Substitutions in a minibinder against a Streptomycetaceae decarboxylase

The surface this binder covered was a mostly helical patch on 2-oxo-4-hydroxy-4-carboxy-5-ureidoimidazoline decarboxylase from Streptomycetaceae. One stretch was rich in alanine, with a loop tyrosine at one end, and the other mixed leucine and isoleucine with charged residues. The binder, an 85-residue minibinder, lay across the patch with its second and third helices. All structures and binding effects described here were computed rather than measured.

Target sequence: MEHFNTASAQELEQALLSCLRSLRWARRVADHRPYPDLDSLLAAADEAAYDLTWPDLTEALAAEPLPALPPDTYAAAHTALSAAYAAYEARFGHVFVTCLGGLTPGRALDHILEAIRSRLTNDPEEERTVVADELRRLAKERLVDALRGAGL

Starting binder sequence: MSILEILQAAKKHLEENKDALPPEIRFLFIRLLDILIIKAKFIENGRIGPKKGKEITKIIKKFVLQVLANDKTPSAKRIKKAAKQ

Predicted structure:
């Protein structure tokens, strides 16, 4: 926490953008320093993510990678999911995102398959709500990982 | 055969030929076929633009060929022939 609270504004902003590519989110989290502990930081980051508008989320989506498949995934499953991801993007205008944190590789594949199947038929407004939730969860997971990698 | 018809035929083939693949692999491939059938309907209904639709259709045909690669039955051969066009 001390490093997070004392890092330069520019250094911290770039680290936060690696968690979620929204300038408004990154600046808001950085500008509310100092934080007394990890829980306070995570709560503030979560609140800032809830306040994001759809334009903020489309900024973030432009930088998001597609969900990573487990390394032992069959070639045919890679091919099918490539087609499914492309069809999702064609319909909604942005990449498919989903948080895989806390899942084993086998459960991660199951989660991806069920999420892409069910979400393809969502109305655009319903899908925007799901995307916002998934990006918030991804940002939190990445922020926790970044802070632990910094020697928490 | 349309891409939707190819996918439906491949699914029916796997449902009727339970010994063609190990059960867990057959189940996985049927799940993937179900996902792609939904997307093929979007392509045929014009919900996906024609350039993207053609690209996605090419990838779907590759998937069908991969699923049936080692299947030498007449049904699988007919489906693979349709997918190669």
């Amino acid at each position: 926490m001390e490093h997070f609270n004392t890092a330069s504004a520019q250094e911290l902003e770039q680290a936060l953008l690696s968690c979620l590519r929204s300038l408004r989110w990154a600046r808001r989290v950085a500008d509310h320093r100092p934080y007394p502990d990890l829980d306070s930081l995570l709560a503030a980051a979560d609140e800032a993510a809830y306040d994001l508008t759809w334009p903020d989320l489309t900024e973030a989506l432009a930088a998001e990678p597609l969900p990573a498949l487990p390394p032992d995934t069959y070639a045919a499953a890679h091919t099918a999911l490539s087609a499914a991801y492309a069809a999702y993007e064609a319909r909604f205008g942005h990449v498919f995102v989903t948080c895989l944190g806390g899942l084993t590789p086998g459960r991660a594949l199951d989660h991806i398959l069920e999420a892409i199947r069910s979400r393809l038929t969502n109305d655009p407004e319903e899908e925007r709500t799901v995307v916002a939730d998934e990006l918030r969860r991804l940002a939190k997971e990445r922020l926790v990982d970044a802070l632990r990698g910094a020697g928490l | 055969m349309s891409i939707l018809e190819i996918l439906q035929a491949a699914k029916k083939h796997l449902e009727e030929n339970k010994d063609a693949l190990p059960p867990e692999i057959r189940f996985l491939f049927i799940r993937l076929l179900d996902i792609l059938i939904i997307k093929a309907k979007f392509i045929e209904n014009g919900r996906i633009g024609p350039k993207k639709g053609k690209e996605i259709t090419k990838i779907i045909k590759k998937f069908v060929l991969q699923v049936l690669a080692n299947d030498k039955t007449p049904s699988a051969k007919r489906i693979k022939k349709a997918a190669k066009q």

In the starting model, the binder's second helix ran from target Tyr74 past Leu113 and Ile116 to Leu120, while its third helix followed the alanine-rich stretch from target Ala76 to Ala90. Each round made one substitution in the binder and compared the result with the reference, meaning the best design up to that point. A substitution was carried forward only if it improved the prediction.

Round 1 set Phe63Val against the reference, and predicted binding was far weaker. Phe63, on the third helix, had rested against target Ala76, Thr79 and Ala80, whereas the valine variant could not be placed reliably. Such small target side chains probably left a space that a ring could fill and valine could not.

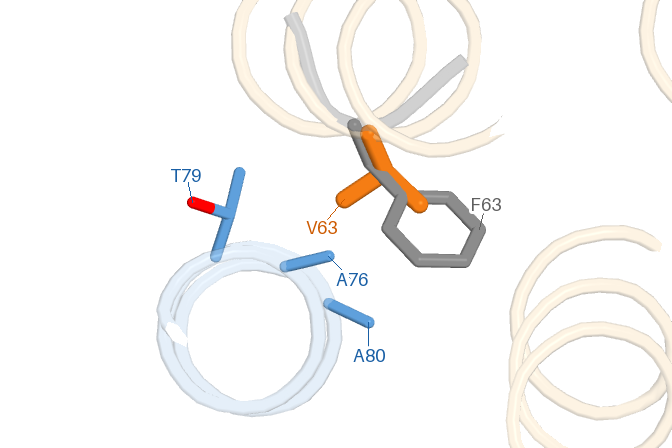
Phe63Val laid onto the earlier design's pose, with the old side chain in gray, the new one in orange, and target Ala76, Thr79 and Ala80 in blue. In every panel, a dashed line is a polar contact in that particular model; the text goes by what most predictions agree on, which may be fewer bonds.

In round 2, owing to Phe42Gln, the modelled complex weakened greatly. This second-helix phenylalanine had lain against target Arg91 and Leu120, and with glutamine no dependable binding arrangement emerged. Lost nonpolar contact may have mattered in this particular design, but there were no trustworthy new contacts to confirm it.

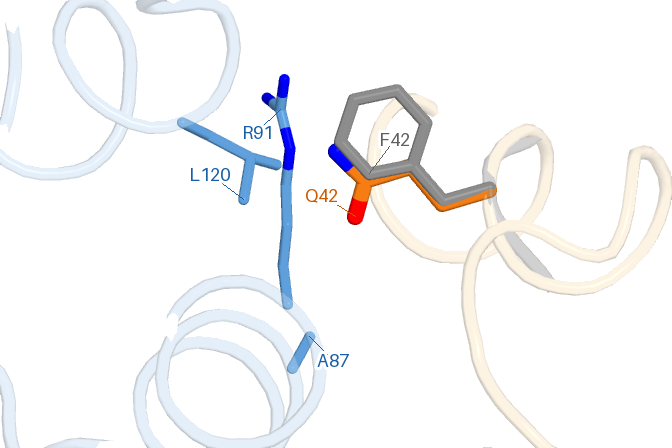
Phe42Gln laid onto the earlier design's pose, beside target Ala87, Arg91 and Leu120.

With Ile35Glu in round 3, recognition of the target was predicted to deteriorate sharply. Ile35, on the second helix, had nestled among target Leu113, Ile116 and Arg117, and the variant's placement was uncertain. Although the arginine offered a possible partner, the cost of stripping water from a carboxylate in so hydrophobic a spot probably dominated.

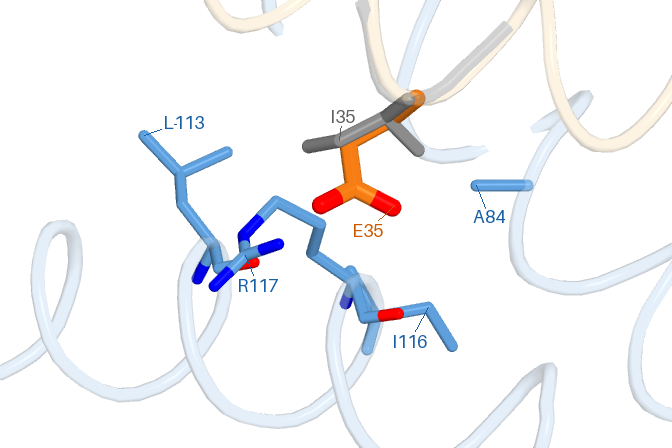
Ile35Glu overlaid on the earlier design's pose, with target Ala84, Leu113, Ile116 and Arg117.

Round 4 compared the Phe29Val variant with the reference, and its predicted binding was better. On the second helix, Phe29 had contacted target Ala76, while valine contacted Tyr74 instead, joining binder Ile25 and Leu28 around that ring. A hydrogen bond from binder Lys39 to the backbone of target Ala84 disappeared as well. The smaller side chain may have let this end of the helix settle more comfortably. Phe29Val became part of the reference.

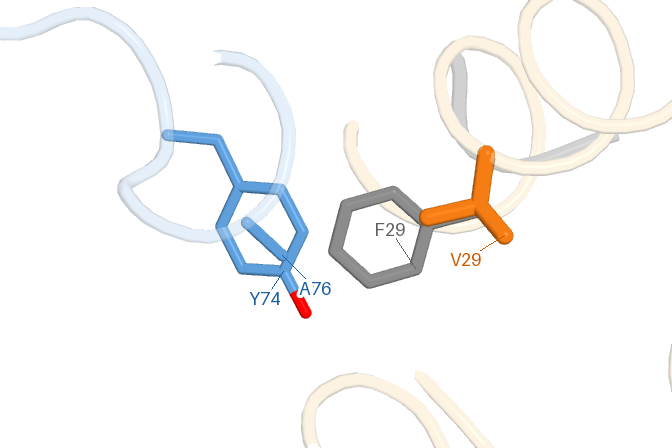
Phe29Val with target Tyr74 and Ala76.

Against this new reference, Ile56Phe in round 5 gave far weaker predicted binding. Ile56, on the third helix, had sat on target Ala86 and Ala87, and the phenylalanine variant found no convincing fit. Alanines allow helices to approach closely, so a bulky ring here probably pushed them apart.

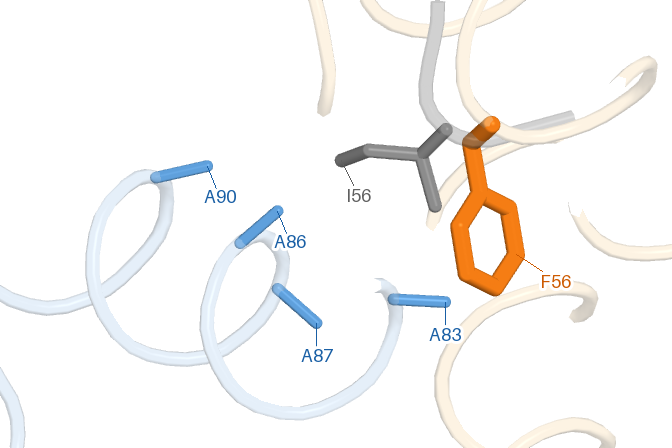
Ile56Phe with target Ala83, Ala86, Ala87 and Ala90.

Arg31Gln, in round 6, weakened the modelled complex. The second-helix arginine had formed a salt bridge with target Asp110 and leaned on Leu113. Glutamine lost the bridge and only grazed the leucine. Arginine offers both a charged tip and a nonpolar stem, and giving up both contacts with nothing in return was the likely cost.

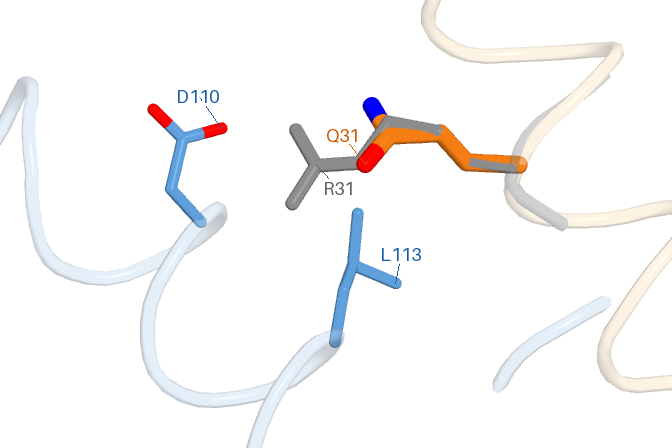
Arg31Gln with target Asp110 and Leu113.

When Phe63Ala was made in round 7, recognition was expected to deteriorate severely. The ring had covered target Ala76, Thr79 and Ala80, and without it the binder had no well-defined position. Alanine favors helices, so its failure alongside valine pointed to missing bulk more than to poor helix formation.

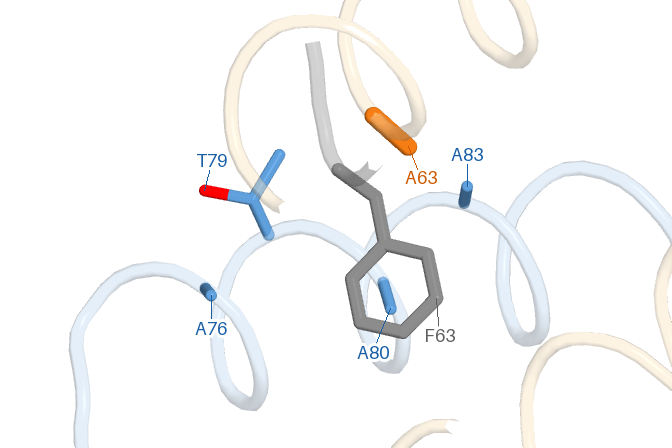
Phe63Ala with target Ala76, Thr79, Ala80 and Ala83.

The Ile25Phe variant was assessed in round 8, and its computed binding was far worse than that of the reference. Ile25, on the second helix, had touched target Tyr74, but the variant yielded no reliable complex. Aromatic rings can stack well given room and a suitable angle, and this position may have offered neither.

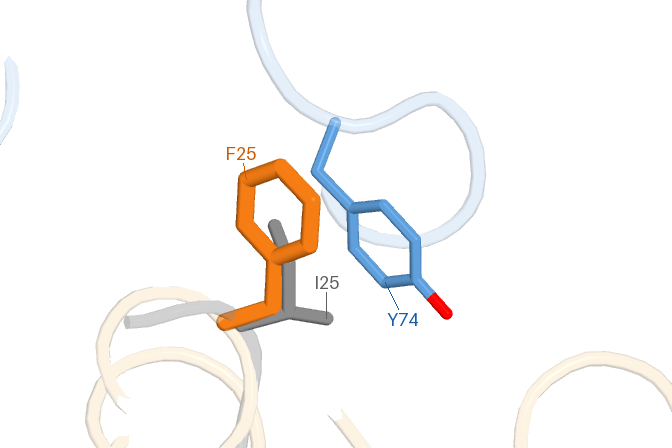
Ile25Phe laid onto the earlier design's pose, next to target Tyr74.

Round 9 put Ile35Asp against the reference, and predicted binding was far weaker. The isoleucine's contacts with target Leu113, Ile116 and Arg117 again gave way to an uncertain placement. Both acidic residues had now fared badly here, consistent with a site that resisted burying negative charge. Aspartate's low helix propensity may have added to the penalty.

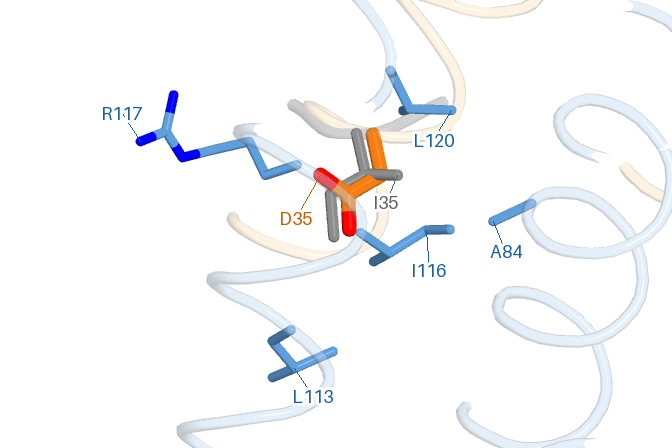
Ile35Asp overlaid on the earlier design's pose, with target Leu113, Ile116, Arg117 and Leu120.

With Ile59Leu in round 10, the modelled complex held about as well as before. On the third helix, isoleucine had contacted target Thr79 and Ala83, while leucine contacted Ser82 and Ala83. Binder Lys39 also regained its hydrogen bond to the backbone of target Ala84, without evident benefit. This looked like an even trade of contacts, and the reference kept Ile59.

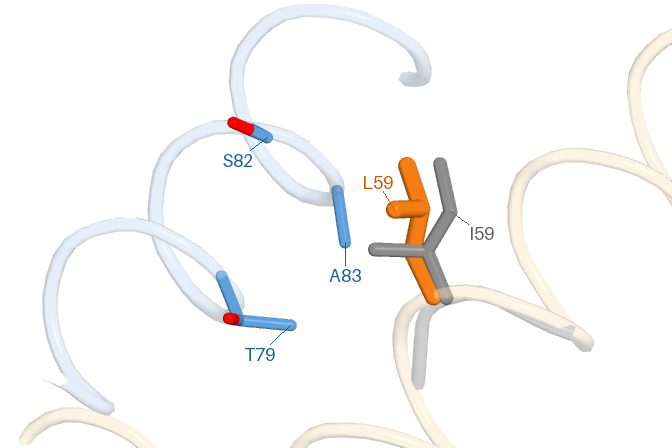
Ile59Leu with target Thr79, Ser82 and Ala83.

Once Val67Tyr was introduced in round 11, predicted recognition fell steeply. Val67, on the third helix, had only brushed target Tyr74 and Ala76, and the tyrosine variant could not be positioned with any certainty. Such faint contacts did not explain so large a loss, though tyrosine may have crowded the target or the binder's own helices.

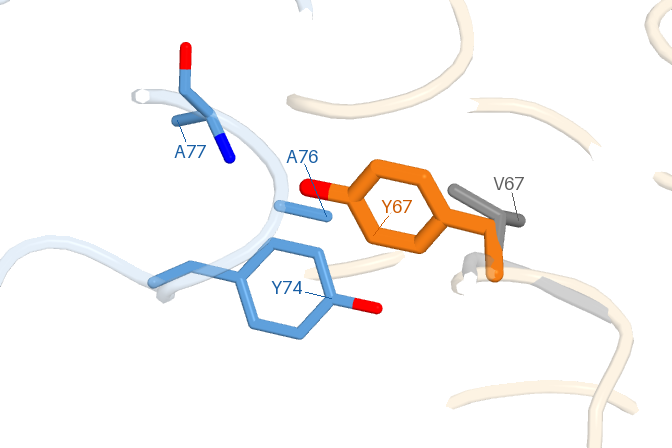
Val67Tyr laid onto the earlier design's pose, near target Tyr74, Ala76 and Ala77.

Round 12 weighed the Ile56Val variant against the reference, and its predicted binding was worse. Valine still reached target Ala86 and Ala87, and binder Ile59 even gained contact with target Ser82, so the contacts alone did not account for the drop. Being a carbon shorter, valine probably filled the space less snugly. Together with the phenylalanine result, this suggested a narrow size preference.

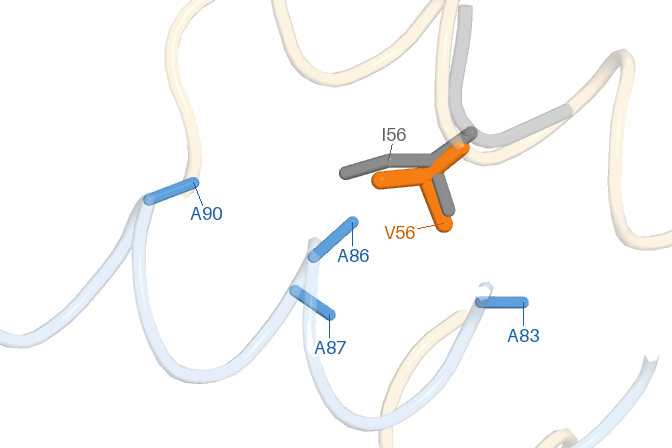
Ile56Val with target Ala83, Ala86, Ala87 and Ala90.

Relative to the reference, Arg31Ile in round 13 was computed to bind far more weakly. Arginine had paired with target Asp110 and rested on Leu113, while the isoleucine variant had no credible bound arrangement. An uncompensated loss of the salt bridge may have contributed, but that did not explain why isoleucine fared worse than glutamine.

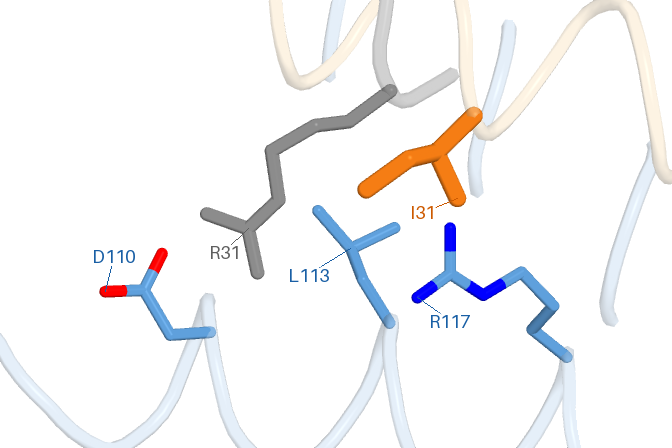
Arg31Ile with target Asp110, Leu113 and Arg117.

In round 14, owing to Lys39Val, the modelled complex strengthened greatly. In the reference, this second-helix lysine had lain against target Ala87 and Leu120 without its earlier hydrogen bond. Valine touched only Ala87, and binder Ile56 gained contact with target Ala83. Removing a long side chain with an unpaired charge from nonpolar surroundings probably allowed a closer fit. Lys39Val joined Phe29Val in the reference.

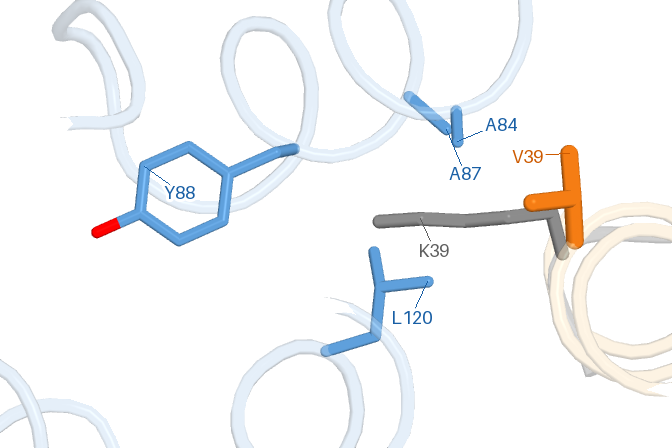
Lys39Val with target Ala84, Ala87, Tyr88 and Leu120.

With Ile25Val in round 15, recognition was predicted to continue essentially unaltered. Valine met target Tyr74 as isoleucine had. The site apparently accepted either compact branched side chain, in contrast to phenylalanine. With no gain, Ile25 stayed.

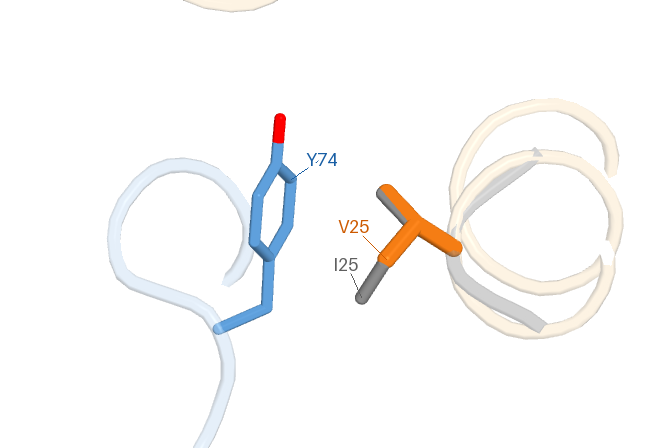
Ile25Val with target Tyr74.

The Arg31Val variant was compared with the reference in round 16, and its predicted binding was about equivalent. Valine kept the contact with target Leu113 but lost the salt bridge to Asp110. Meanwhile, binder Asp34 formed a salt bridge with target Arg117, and binder Leu28 reached target Leu109, which may have made up the difference. The contrast with isoleucine could have reflected either the smaller side chain or the presence of Lys39Val. Arg31 was retained.

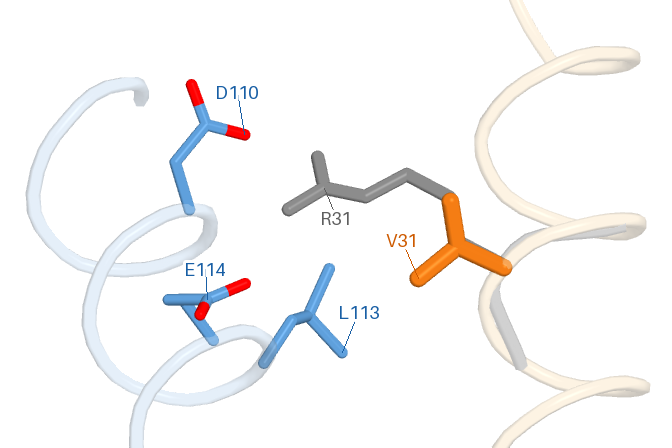
Arg31Val with target Asp110, Leu113 and Glu114.

Round 17 set Ile59Lys against the reference, and predicted binding was about the same. Lysine gave up target Thr79, kept Ala83, and both touched and hydrogen-bonded to Ser82. Binder Leu28 also picked up target Leu109. Position 59 was probably open enough for lysine's stem to lie on the target while its charge stayed near water. The substitution was not carried forward.

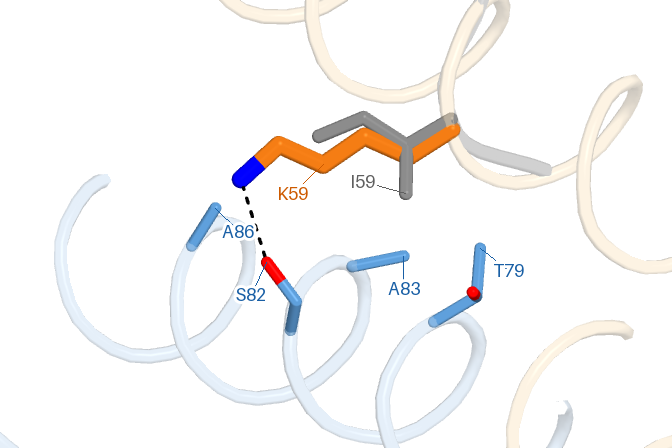
Ile59Lys with target Thr79, Ser82, Ala83 and Ala86.

Phe42Asn, in round 18, left the modelled complex about as strong as before. The ring had covered target Arg91, Leu120 and Thr121, whereas asparagine hydrogen-bonded to the backbone of Leu120. Binder Ile38 gained contact with target Thr121, and binder Arg47 with target Arg91, plausibly replacing some lost packing. Glutamine had been tried before either valine substitution was present, so its much poorer result could not be assigned to side-chain length alone. Phe42 remained.

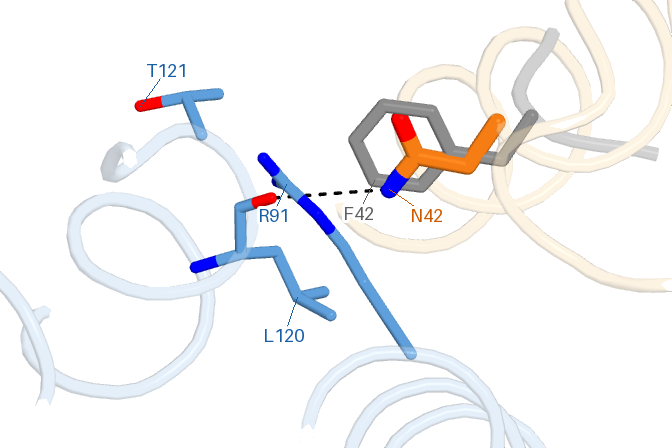
Phe42Asn with target Arg91, Leu120 and Thr121.

The best design overall was Phe29Val+Lys39Val. It was predicted to bind far better than the start, and its interface was modelled with confidence.

Final binder sequence: MSILEILQAAKKHLEENKDALPPEIRFLVIRLLDILIIVAKFIENGRIGPKKGKEITKIIKKFVLQVLANDKTPSAKRIKKAAKQ

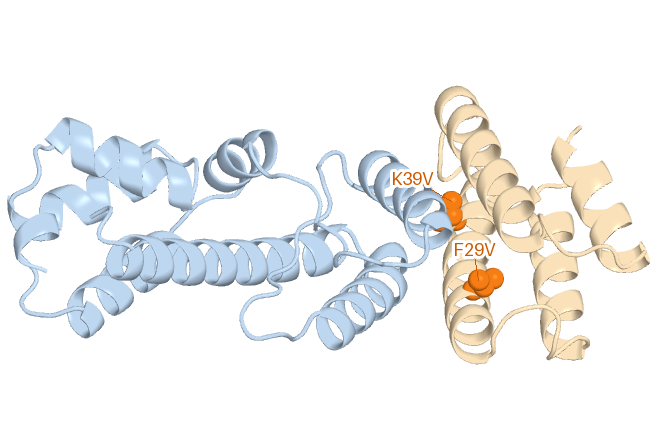
The whole final complex, with the target in pale blue, the binder in pale orange and the side chains of Phe29Val+Lys39Val as orange spheres.

Taken together, the predictions favored a largely nonpolar binder face with side chains closely matched to the available space. The positions that most clearly carried the interface were binder Ile35 against target Leu113, Ile116 and Arg117, binder Ile56 against target Ala83, Ala86 and Ala87, and binder Phe63 over target Ala76, Thr79 and Ala80. Valine was much preferred to lysine at binder position 39, and compact aliphatic residues at 25 and 29 suited target Tyr74. Binder Leu28, Leu32, Leu36, Ile38 and Ile48 added nonpolar contacts but were never varied.

There was more freedom at binder position 59, which accepted isoleucine, leucine or lysine. Arginine at 31, facing target Asp110, and phenylalanine at 42, facing target Leu120, were the safer choices, since replacements broke even only in designs that carried Lys39Val and gained other contacts. The predictions argued against acidic residues at 35, small residues at 63, shortening Ile56, and aromatic rings at 25, 29, 56 or 67.